Student: The target is a YqcC-like domain-containing protein from Reinekea: MSQDVCHLLDQCQALMERQNQWQTIAPLPRKLMSTAPFMVDTLSFLEWFQWVYIARLRALIEAGQPLPQGALVAPYAEESLKADGAENPELIALIRQLDELI
The starting antibody Fv is: VH: QVQLVQSGAEVKKPGASVKVSCKASGYDFFMYLIHWVRQAPGQRPEWMGWIYLFFGITKYSQKFQDRVNLTRDTSASTVFMELINLRFEDTAIYYCIRGRNGDPWGQGTLVTVSS VL: EIVLTQSPLSLPVTLGQPASISCRSSQDLTSSLGVIQLNWFQQRPGQSPRRLIYKGSNRSSGVPDRFSGSGSGTDFTLRISRVEAEDIGVYYCMQNKGYTWTFGQGTRLEIK

Predicted structure:
Amino acid sequence: MSQDVCHLLDQCQALMERQNQWQTIAPLPRKLMSTAPFMVDTLSFLEWFQWVYIARLRALIEAGQPLPQGALVAPYAEESLKADGAENPELIALIRQLDELI
Amino acid sequence: QVQLVQSGAEVKKPGASVKVSCKASGYDFFMYLIHWVRQAPGQRPEWMGWIYLFFGITKYSQKFQDRVNLTRDTSASTVFMELINLRFEDTAIYYCIRGRNGDPWGQGTLVTVSS
Amino acid sequence: EIVLTQSPLSLPVTLGQPASISCRSSQDLTSSLGVIQLNWFQQRPGQSPRRLIYKGSNRSSGVPDRFSGSGSGTDFTLRISRVEAEDIGVYYCMQNKGYTWTFGQGTRLEIK
């Protein structure tokens, strides 16, 4: 299960890199300290996905720690990207698979 | 520790409505579906629907879609299940439940429909 | 609609002996990713249900290791290796394919 999650995270990164959506400079530390749901007050969906979601899951996998269970990200991703006029069916499909596995 | 705490038992007459609250605590309430299920005496649990808290998106079972309404108050980390036009067969314990695989369950809310 | 059929519906057992409960699904519950969309719940008398097993075989936190789940496709089993008095109650299987839920009829476990 952890290897399958890791593979899907790599696919998400590769897709975002091909789409020029993968950042190399992290958001300001203050933005990452938000307590709002999905840090919606300081981060876009793609920023939250890269720097919070992917980063946290990779850290947990590397540390051999349990992954969080039962959270759904795909509904947030789909609605957030649609609202921004940036619909991304290929990324949503990968996120749905992550939601299923986790 | 994630907990779901429901409002107290209710006694209603046929034709009335009931609104049951379910308050979540423990962490990221918005990232989960909250399911609603009822269990009549001696019966299996029966799925009624779910709500995705961040956007208020809902899905209802075909059986209940005309009588159930799921809503939320994001500032209070609370969801509500309203069932209208109550009938005697609606007497059951109503549960809110977190997540795709059903953990945790709220403590249940007994709704008794009696004339 | 996905129908889950449990057997037996009543299961008297002797303390310390094993117990097995079967759940059969009208549809395949294993996804193309190998995720098993079948869960098991225990309802002790007068209590809300508690999840025992998720995704076919994973024990929930705090569930004793005498409980195990197995199976795939359409046939699933919950096993209790040594029944204890606290295990009295009703056991339900539940499927979560497509975000909608259905439950089996329940299996009432009783001590002989």

Tutor: However plausible they look, the structures and binding effects here are all predicted, not measured.

Student: Numbering each chain sequentially, with H: for heavy, L: for light and no prefix for the target, what does H:Tyr32→Trp/H:Phe54→Tyr/L:Leu33→Asn do?

Tutor: It underperforms the starting design in silico. Originally, H:Tyr32 lies against Gly70 and Ala71, H:Phe54 against Pro37, Phe38, Val40 and Tyr76, and L:Leu33 against Gln97, Glu100 and Leu101. Added bulk or polarity may disturb these fits, but the mutant cannot be placed reliably.

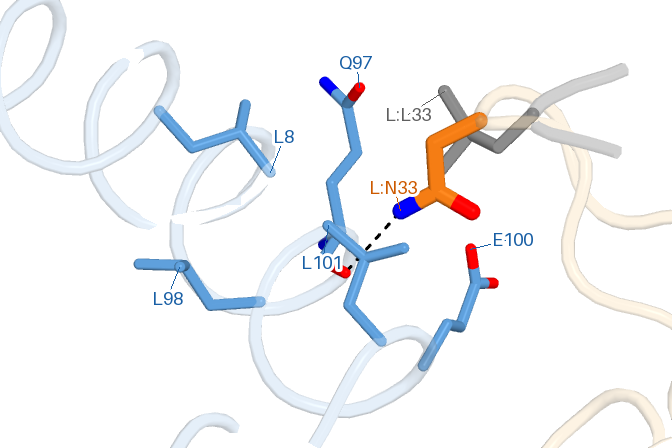
L:Leu33→Asn near Gln97, Glu100 and Leu101, with the old side chain gray, the new one orange and target residues blue. These views use one predicted model apiece and draw its polar contacts as dashes; the description keeps to bonds found in a majority of the models.

Student: What about H:Gly99→Ser/L:Leu33→Phe?

Tutor: This is predicted to be harmful. H:Gly99, in CDR-H3, has no stable contact to lose, while a rigid ring may fit poorly in L:Leu33's place. With the binding geometry uncertain, neither mutation can be singled out.

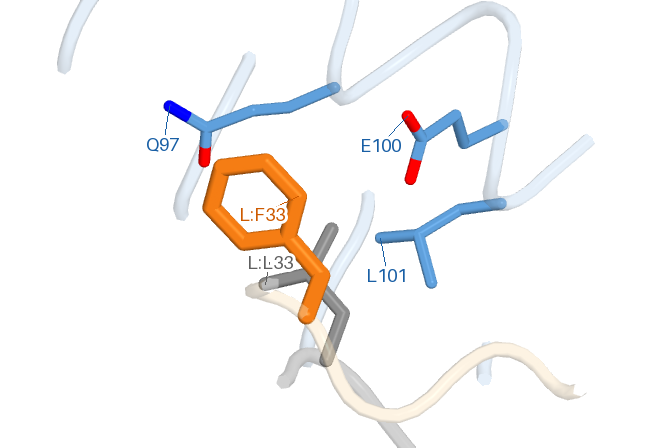
L:Leu33→Phe beside Gln97, Glu100 and Leu101.

Student: And H:Tyr52→Leu/H:Arg100→Lys?

Tutor: The modelled interface deteriorates. H:Tyr52 hydrogen-bonds to the Leu72 backbone, and H:Arg100 to the backbone of Asp99 and Glu100. Leucine has no hydroxyl and lysine has fewer donors, which may matter, although no dependable arrangement emerges.

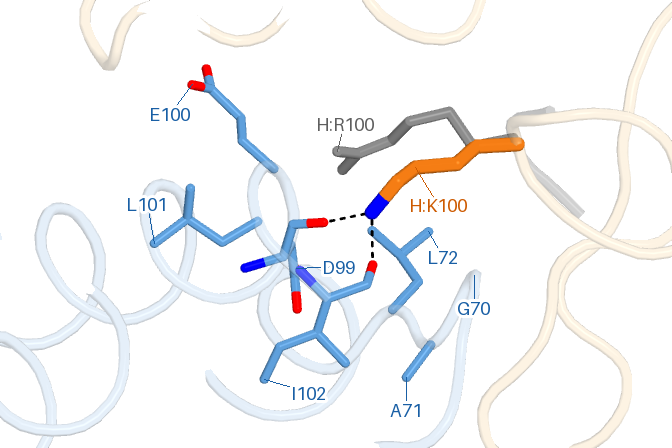
H:Arg100→Lys with Leu72, Asp99, Glu100 and Ile102.

Student: How does L:Tyr54→Thr fare?

Tutor: It underperforms in silico, and its position on the target is unclear. This framework tyrosine only grazes Gln69, so its contacts hardly explain the loss. Perhaps the ring supports neighbouring loops.

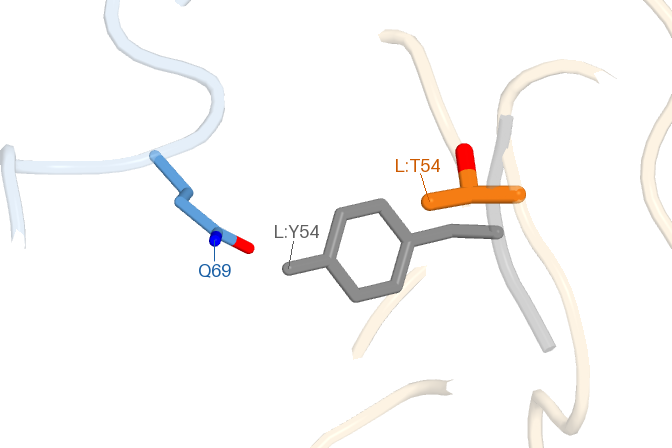
L:Tyr54→Thr near Gln69.

Student: What comes of H:Phe55→Leu/H:Asn101→His?

Tutor: The modelled interface improves greatly, making this the running best. In CDR-H2, H:Phe55 touches Tyr76 and Glu79, whereas leucine meets Pro75 and Glu79, and H:Ile57 loses its contact with Glu79. The smaller side chain may sit better against this helix. Neither residue at H:101 makes a steady contact, but the credit cannot be divided.

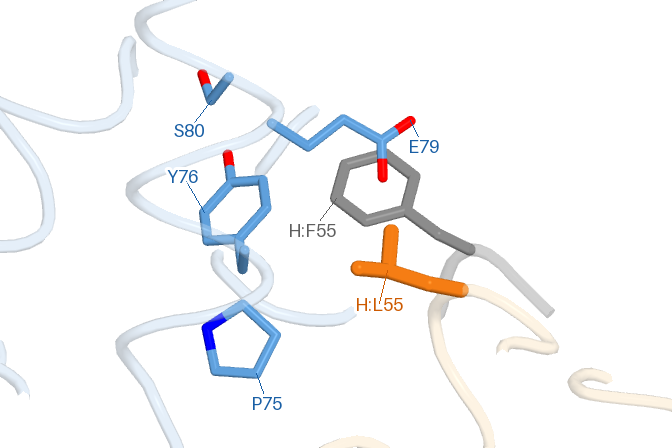
H:Phe55→Leu alongside Pro75, Tyr76 and Glu79.

Student: From there, H:Tyr32→Gln/L:Leu33→Tyr?

Tutor: The pair is predicted to be harmful. Glutamine keeps H:Tyr32's hydrogen bond to the Gln69 backbone but loses Ala71, and the new light-chain tyrosine loses Leu101. H:Tyr52 also stops packing against Leu72, so reduced nonpolar contact is a plausible cause.

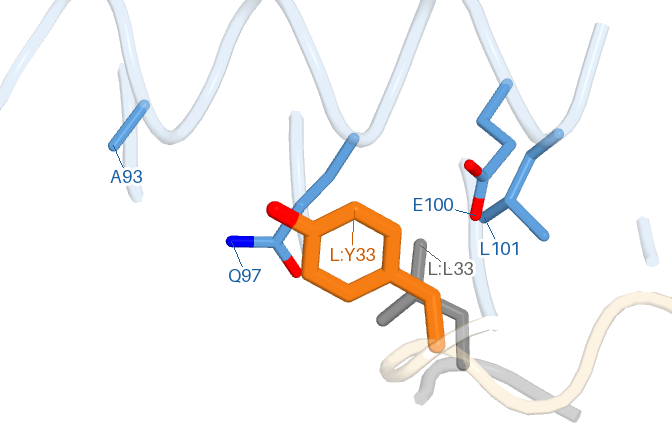
L:Leu33→Tyr near Gln97, Glu100 and Leu101.

Student: What happens with H:Tyr32→Phe/H:Tyr52→Gly/H:Leu55→Pro?

Tutor: It falls far below the running best in silico, with no trustworthy placement. Both tyrosine hydroxyls go, glycine removes the ring covering Leu72 and Pro75, and proline constrains the loop. Any of these could contribute.

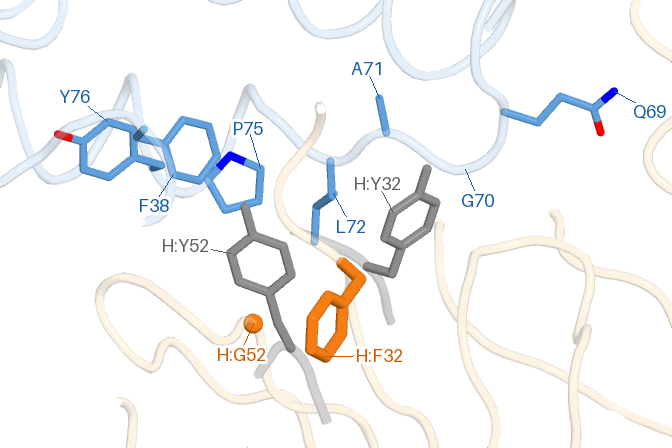
H:Tyr32→Phe and H:Tyr52→Gly with Gln69, Gly70, Ala71, Leu72 and Pro75.

Student: And H:Tyr52→Trp/H:Leu55→Ile?

Tutor: The modelled interface deteriorates sharply. Both original residues meet Pro75, so a larger ring beside a β-branched side chain may crowd that spot, and the hydrogen bond to Leu72 could suffer. The new contacts are too uncertain to tell.

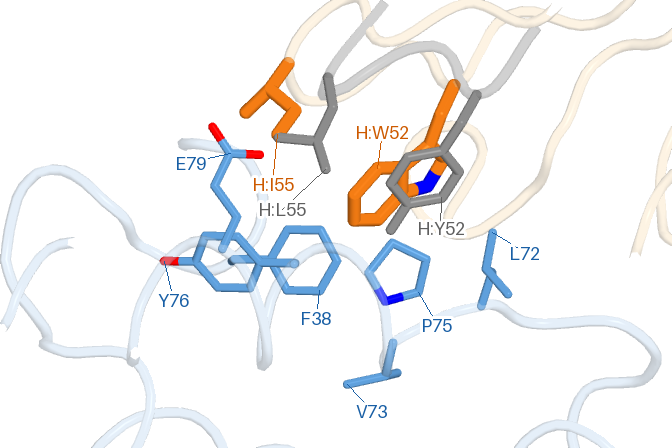
H:Tyr52→Trp and H:Leu55→Ile with Leu72, Pro75, Tyr76 and Glu79.

Student: What does H:Leu53→Pro do?

Tutor: It outperforms the running best in silico and replaces it. Neither residue steadily touches the target, so proline may act by shaping CDR-H2. Elsewhere, H:Met31 gains contact with Tyr53 and L:Lys55 bonds to the Ile102 backbone, while H:Arg100 loses its bond there and H:Phe30 leaves Phe38.

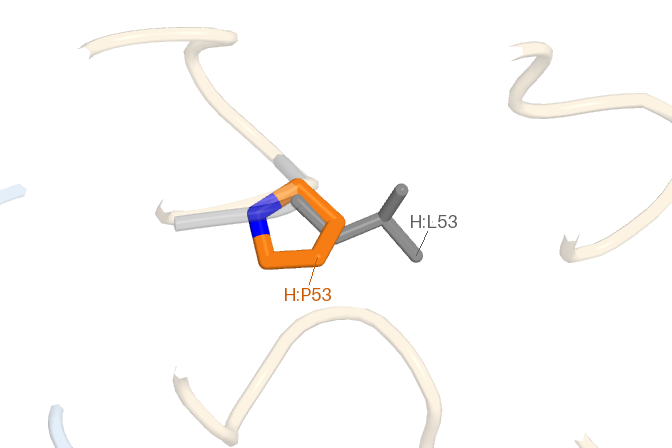
H:Leu53→Pro, with no target residue close enough to draw.

Student: How about L:Gln37→Asn/L:Ser60→Ala/L:Trp101→Leu?

Tutor: These are predicted to be helpful together, and all carry forward. None of the positions, one in each light-chain CDR, has a stable target contact before or after. L:Tyr54 gains a hydrogen bond to Gln69, which suggests an indirect adjustment.

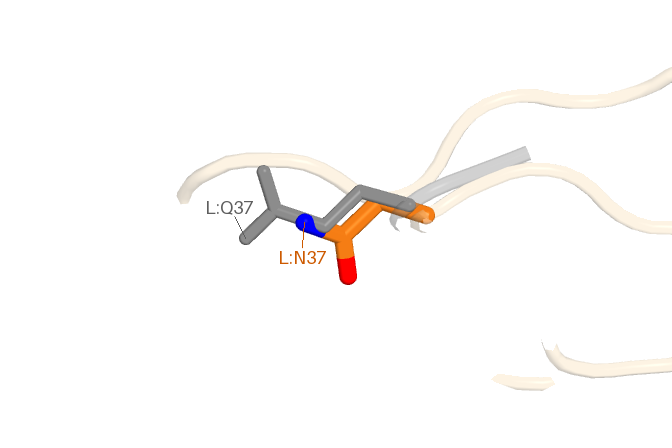
L:Gln37→Asn, with no target residue within drawing range.

Student: What of H:Phe54→Tyr/L:Ser31→Asp?

Tutor: It underperforms by a wide margin in silico. Tyrosine keeps the phenylalanine's contacts and adds Val40. However, L:Ser31 hydrogen-bonds to Glu100, and aspartate puts a negative charge beside that carboxylate. L:Leu33 and L:Val35 lose Glu100 too, though H:Arg100 and L:Tyr99 gain bonds to it. Repulsion is the likeliest explanation, but it is not isolated.

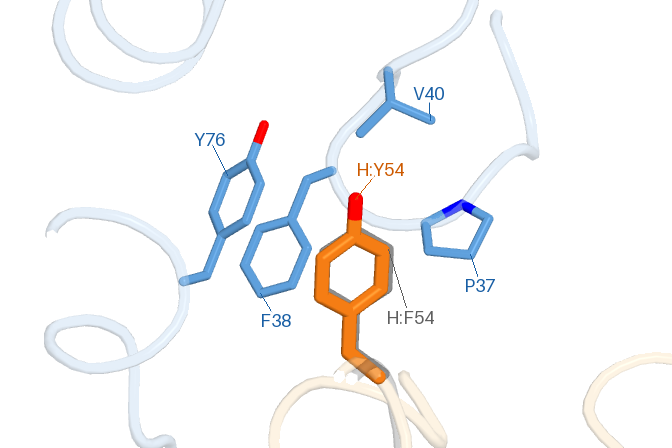
H:Phe54→Tyr against Pro37, Phe38, Val40 and Tyr76.

Student: And H:Leu55→Val/L:Ser31→Val/L:Tyr99→Phe?

Tutor: This is predicted to be very harmful. The shorter valine at H:55 keeps Glu79 but misses Pro75, and valine at L:31 only brushes Glu100, with no hydroxyl to bond to it. L:Phe99 touches Leu72 as tyrosine does, so suspicion falls mainly on the valines.

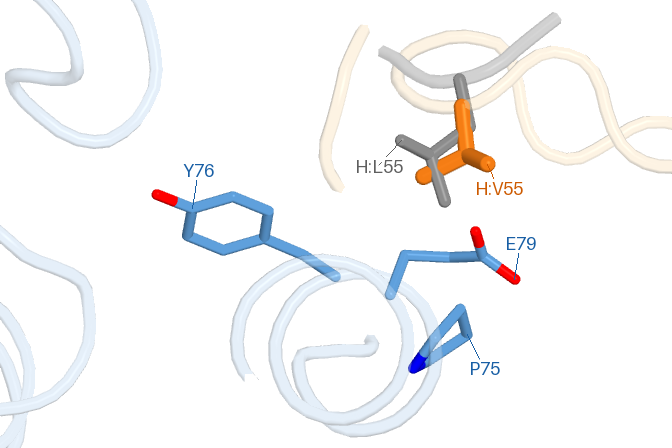
H:Leu55→Val near Pro75, Tyr76 and Glu79.

Student: What follows from H:Tyr32→Val/L:Lys55→Gln?

Tutor: The modelled interface deteriorates. Valine retains Gly70 but not Ala71, and glutamine gives up lysine's hydrogen bond to the Leu101 backbone. Lysine's positive charge may also suit this acidic end of the target.

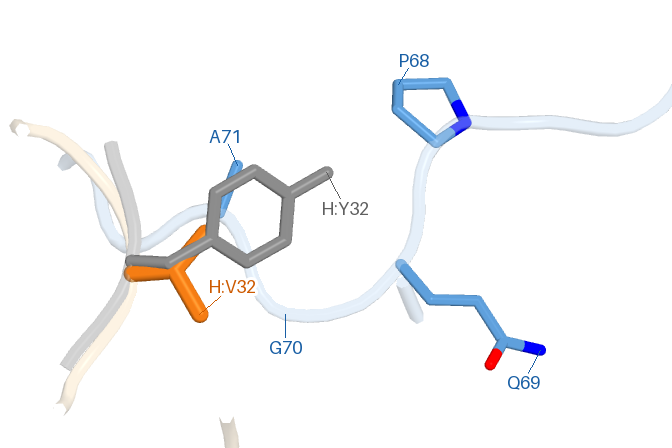
H:Tyr32→Val with Pro68, Gln69, Gly70 and Ala71.

Student: How does H:Tyr32→Gln/H:His101→Asn compare?

Tutor: It underperforms in silico. Ala71 again slips away from H:32, and restoring asparagine removes histidine's light touch on Gln69 and Ile102. H:Met31 shifts from Tyr53 to Ala71, and L:Arg51 loses a hydrogen bond to Gln69. Either ring may help seat this loop of the target.

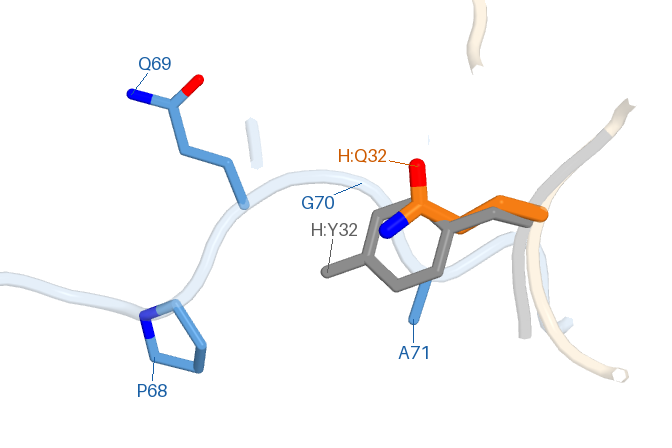
H:Tyr32→Gln beside Gln69, Gly70 and Ala71.

Student: What about H:Met31→Val/H:Tyr32→Asn/H:His101→Leu?

Tutor: A large deterioration is predicted. H:Met31, in CDR-H1, reaches Phe38, Trp48 and Tyr53. Valine keeps Phe38 and the backbone hydrogen bond with Leu72, but trades the other rings for Ala71. Asparagine loses Ala71, leucine finds no steady partner, and the light chain's bonds to Gln69 vanish. Several losses probably add up.

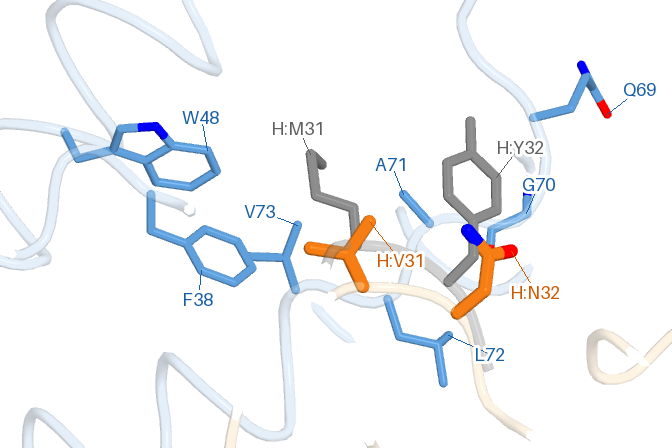
H:Met31→Val and H:Tyr32→Asn with Phe38, Trp48, Gly70, Ala71 and Leu72.

Student: And H:Met31→Tyr/L:Leu33→Tyr?

Tutor: The modelled interface deteriorates severely. H:Tyr31 touches Pro37, Phe38 and Ala71 and bonds to the Phe38 backbone, yet misses Trp48 and Tyr53. L:Tyr33 abandons Gln97, Glu100 and Leu101 for Asp4, Leu8 and a hydrogen bond to Gln11. The new bonds apparently fail to repay the lost packing.

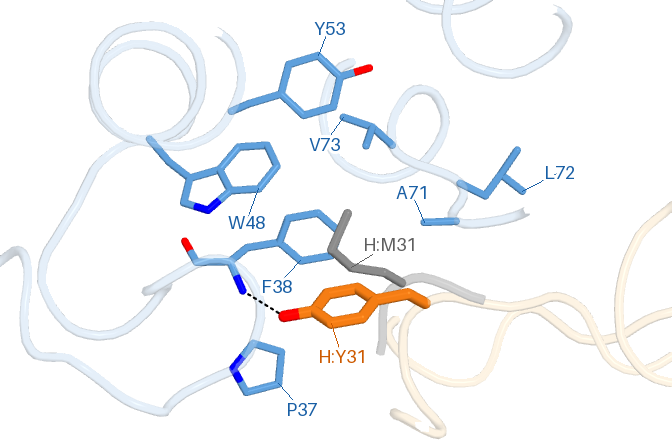
H:Met31→Tyr among Pro37, Phe38, Trp48, Tyr53 and Ala71.

Student: What does H:Met31→Phe do alone?

Tutor: It is predicted to be harmful. Phe38 and the backbone bond with Leu72 remain, but Trp48 and Tyr53 are lost, as with valine and tyrosine. Methionine's slender, flexible chain seems to reach between these aromatics where rigid or short side chains cannot.

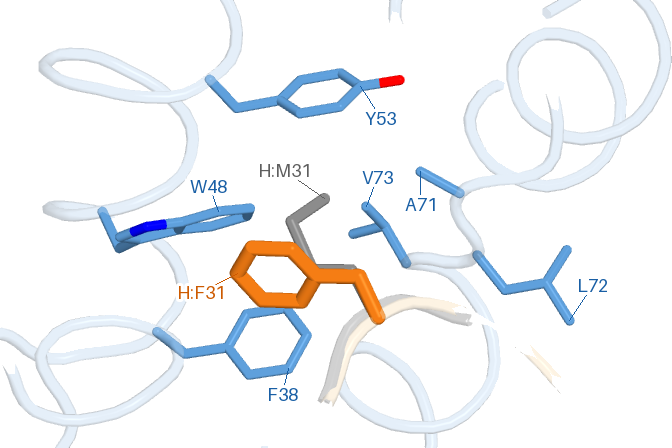
H:Met31→Phe with Phe38, Trp48, Tyr53 and Leu72.

Student: How does H:Ile57→Lys/H:Gly99→Ser fare?

Tutor: It outperforms in silico and becomes the running best. Serine gains a contact with Gly70 that glycine lacks, while lysine has no steady partner where isoleucine skims Pro75. Hydrogen bonds from H:Arg100 to Asp99 and from L:Tyr54 to Gln69 disappear. Serine may fill a gap, or lysine may feel Glu79 from a distance. Serine also appears in the unfavourable pairing with L:Leu33→Phe, so its own effect is unresolved.

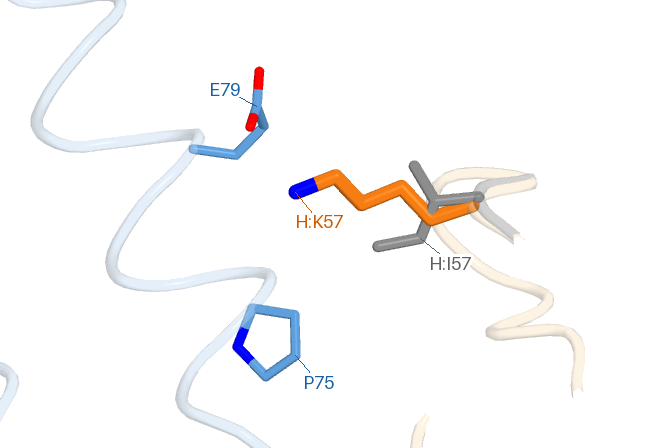
H:Ile57→Lys near Pro75 and Glu79.

Student: Which design is best overall?

Tutor: This latest one, which far outperforms the start in silico and has a confidently modelled interface. It carries H:Leu53→Pro/H:Phe55→Leu/H:Ile57→Lys/H:Gly99→Ser/H:Asn101→His and L:Gln37→Asn/L:Ser60→Ala/L:Trp101→Leu.

Its sequence is: VH: QVQLVQSGAEVKKPGASVKVSCKASGYDFFMYLIHWVRQAPGQRPEWMGWIYPFLGKTKYSQKFQDRVNLTRDTSASTVFMELINLRFEDTAIYYCIRSRHGDPWGQGTLVTVSS VL: EIVLTQSPLSLPVTLGQPASISCRSSQDLTSSLGVINLNWFQQRPGQSPRRLIYKGSNRASGVPDRFSGSGSGTDFTLRISRVEAEDIGVYYCMQNKGYTLTFGQGTRLEIK

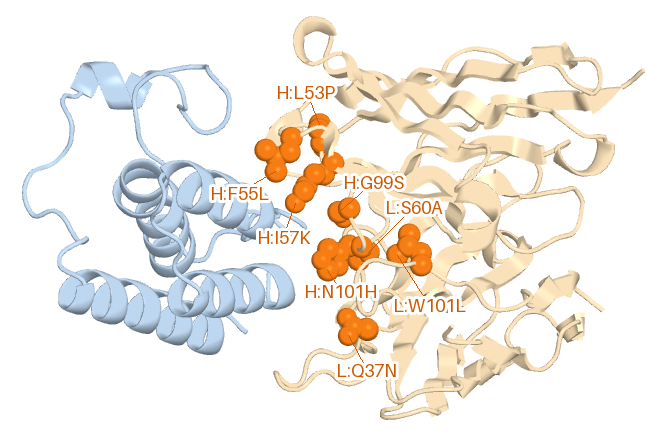
The final complex, with the target pale blue, the binder pale orange and side chains that differ from the start as orange spheres.

Student: So what does this target want from a binder?

Tutor: The predictions favor a flexible hydrophobic side chain, H:Met31, against Phe38, Trp48 and Tyr53, with H:Phe54 covering Pro37, Phe38 and Tyr76. Along the target's loop, they favor H:Tyr32 over Gly70 and Ala71, and H:Tyr52 packing against Leu72 and bonding to its backbone. H:Leu55 suits Pro75 on the adjoining helix, with H:Pro53 perhaps shaping CDR-H2.

At the target's C-terminal end, they favor L:Leu33 against Leu101, a small neutral donor like L:Ser31 for Glu100, and H:Arg100, H:His101 and L:Lys55 bonding to the backbone. Around Gln69, they favor keeping L:Tyr54.

They disfavor a negative charge beside Glu100, rings at H:31 or L:33, smaller residues at H:32 and β-branched ones at H:55. Most of these lessons come from combined mutations, so the firmest are the predicted preferences for H:Met31, H:Pro53 and L:Tyr54, where a single change is compared.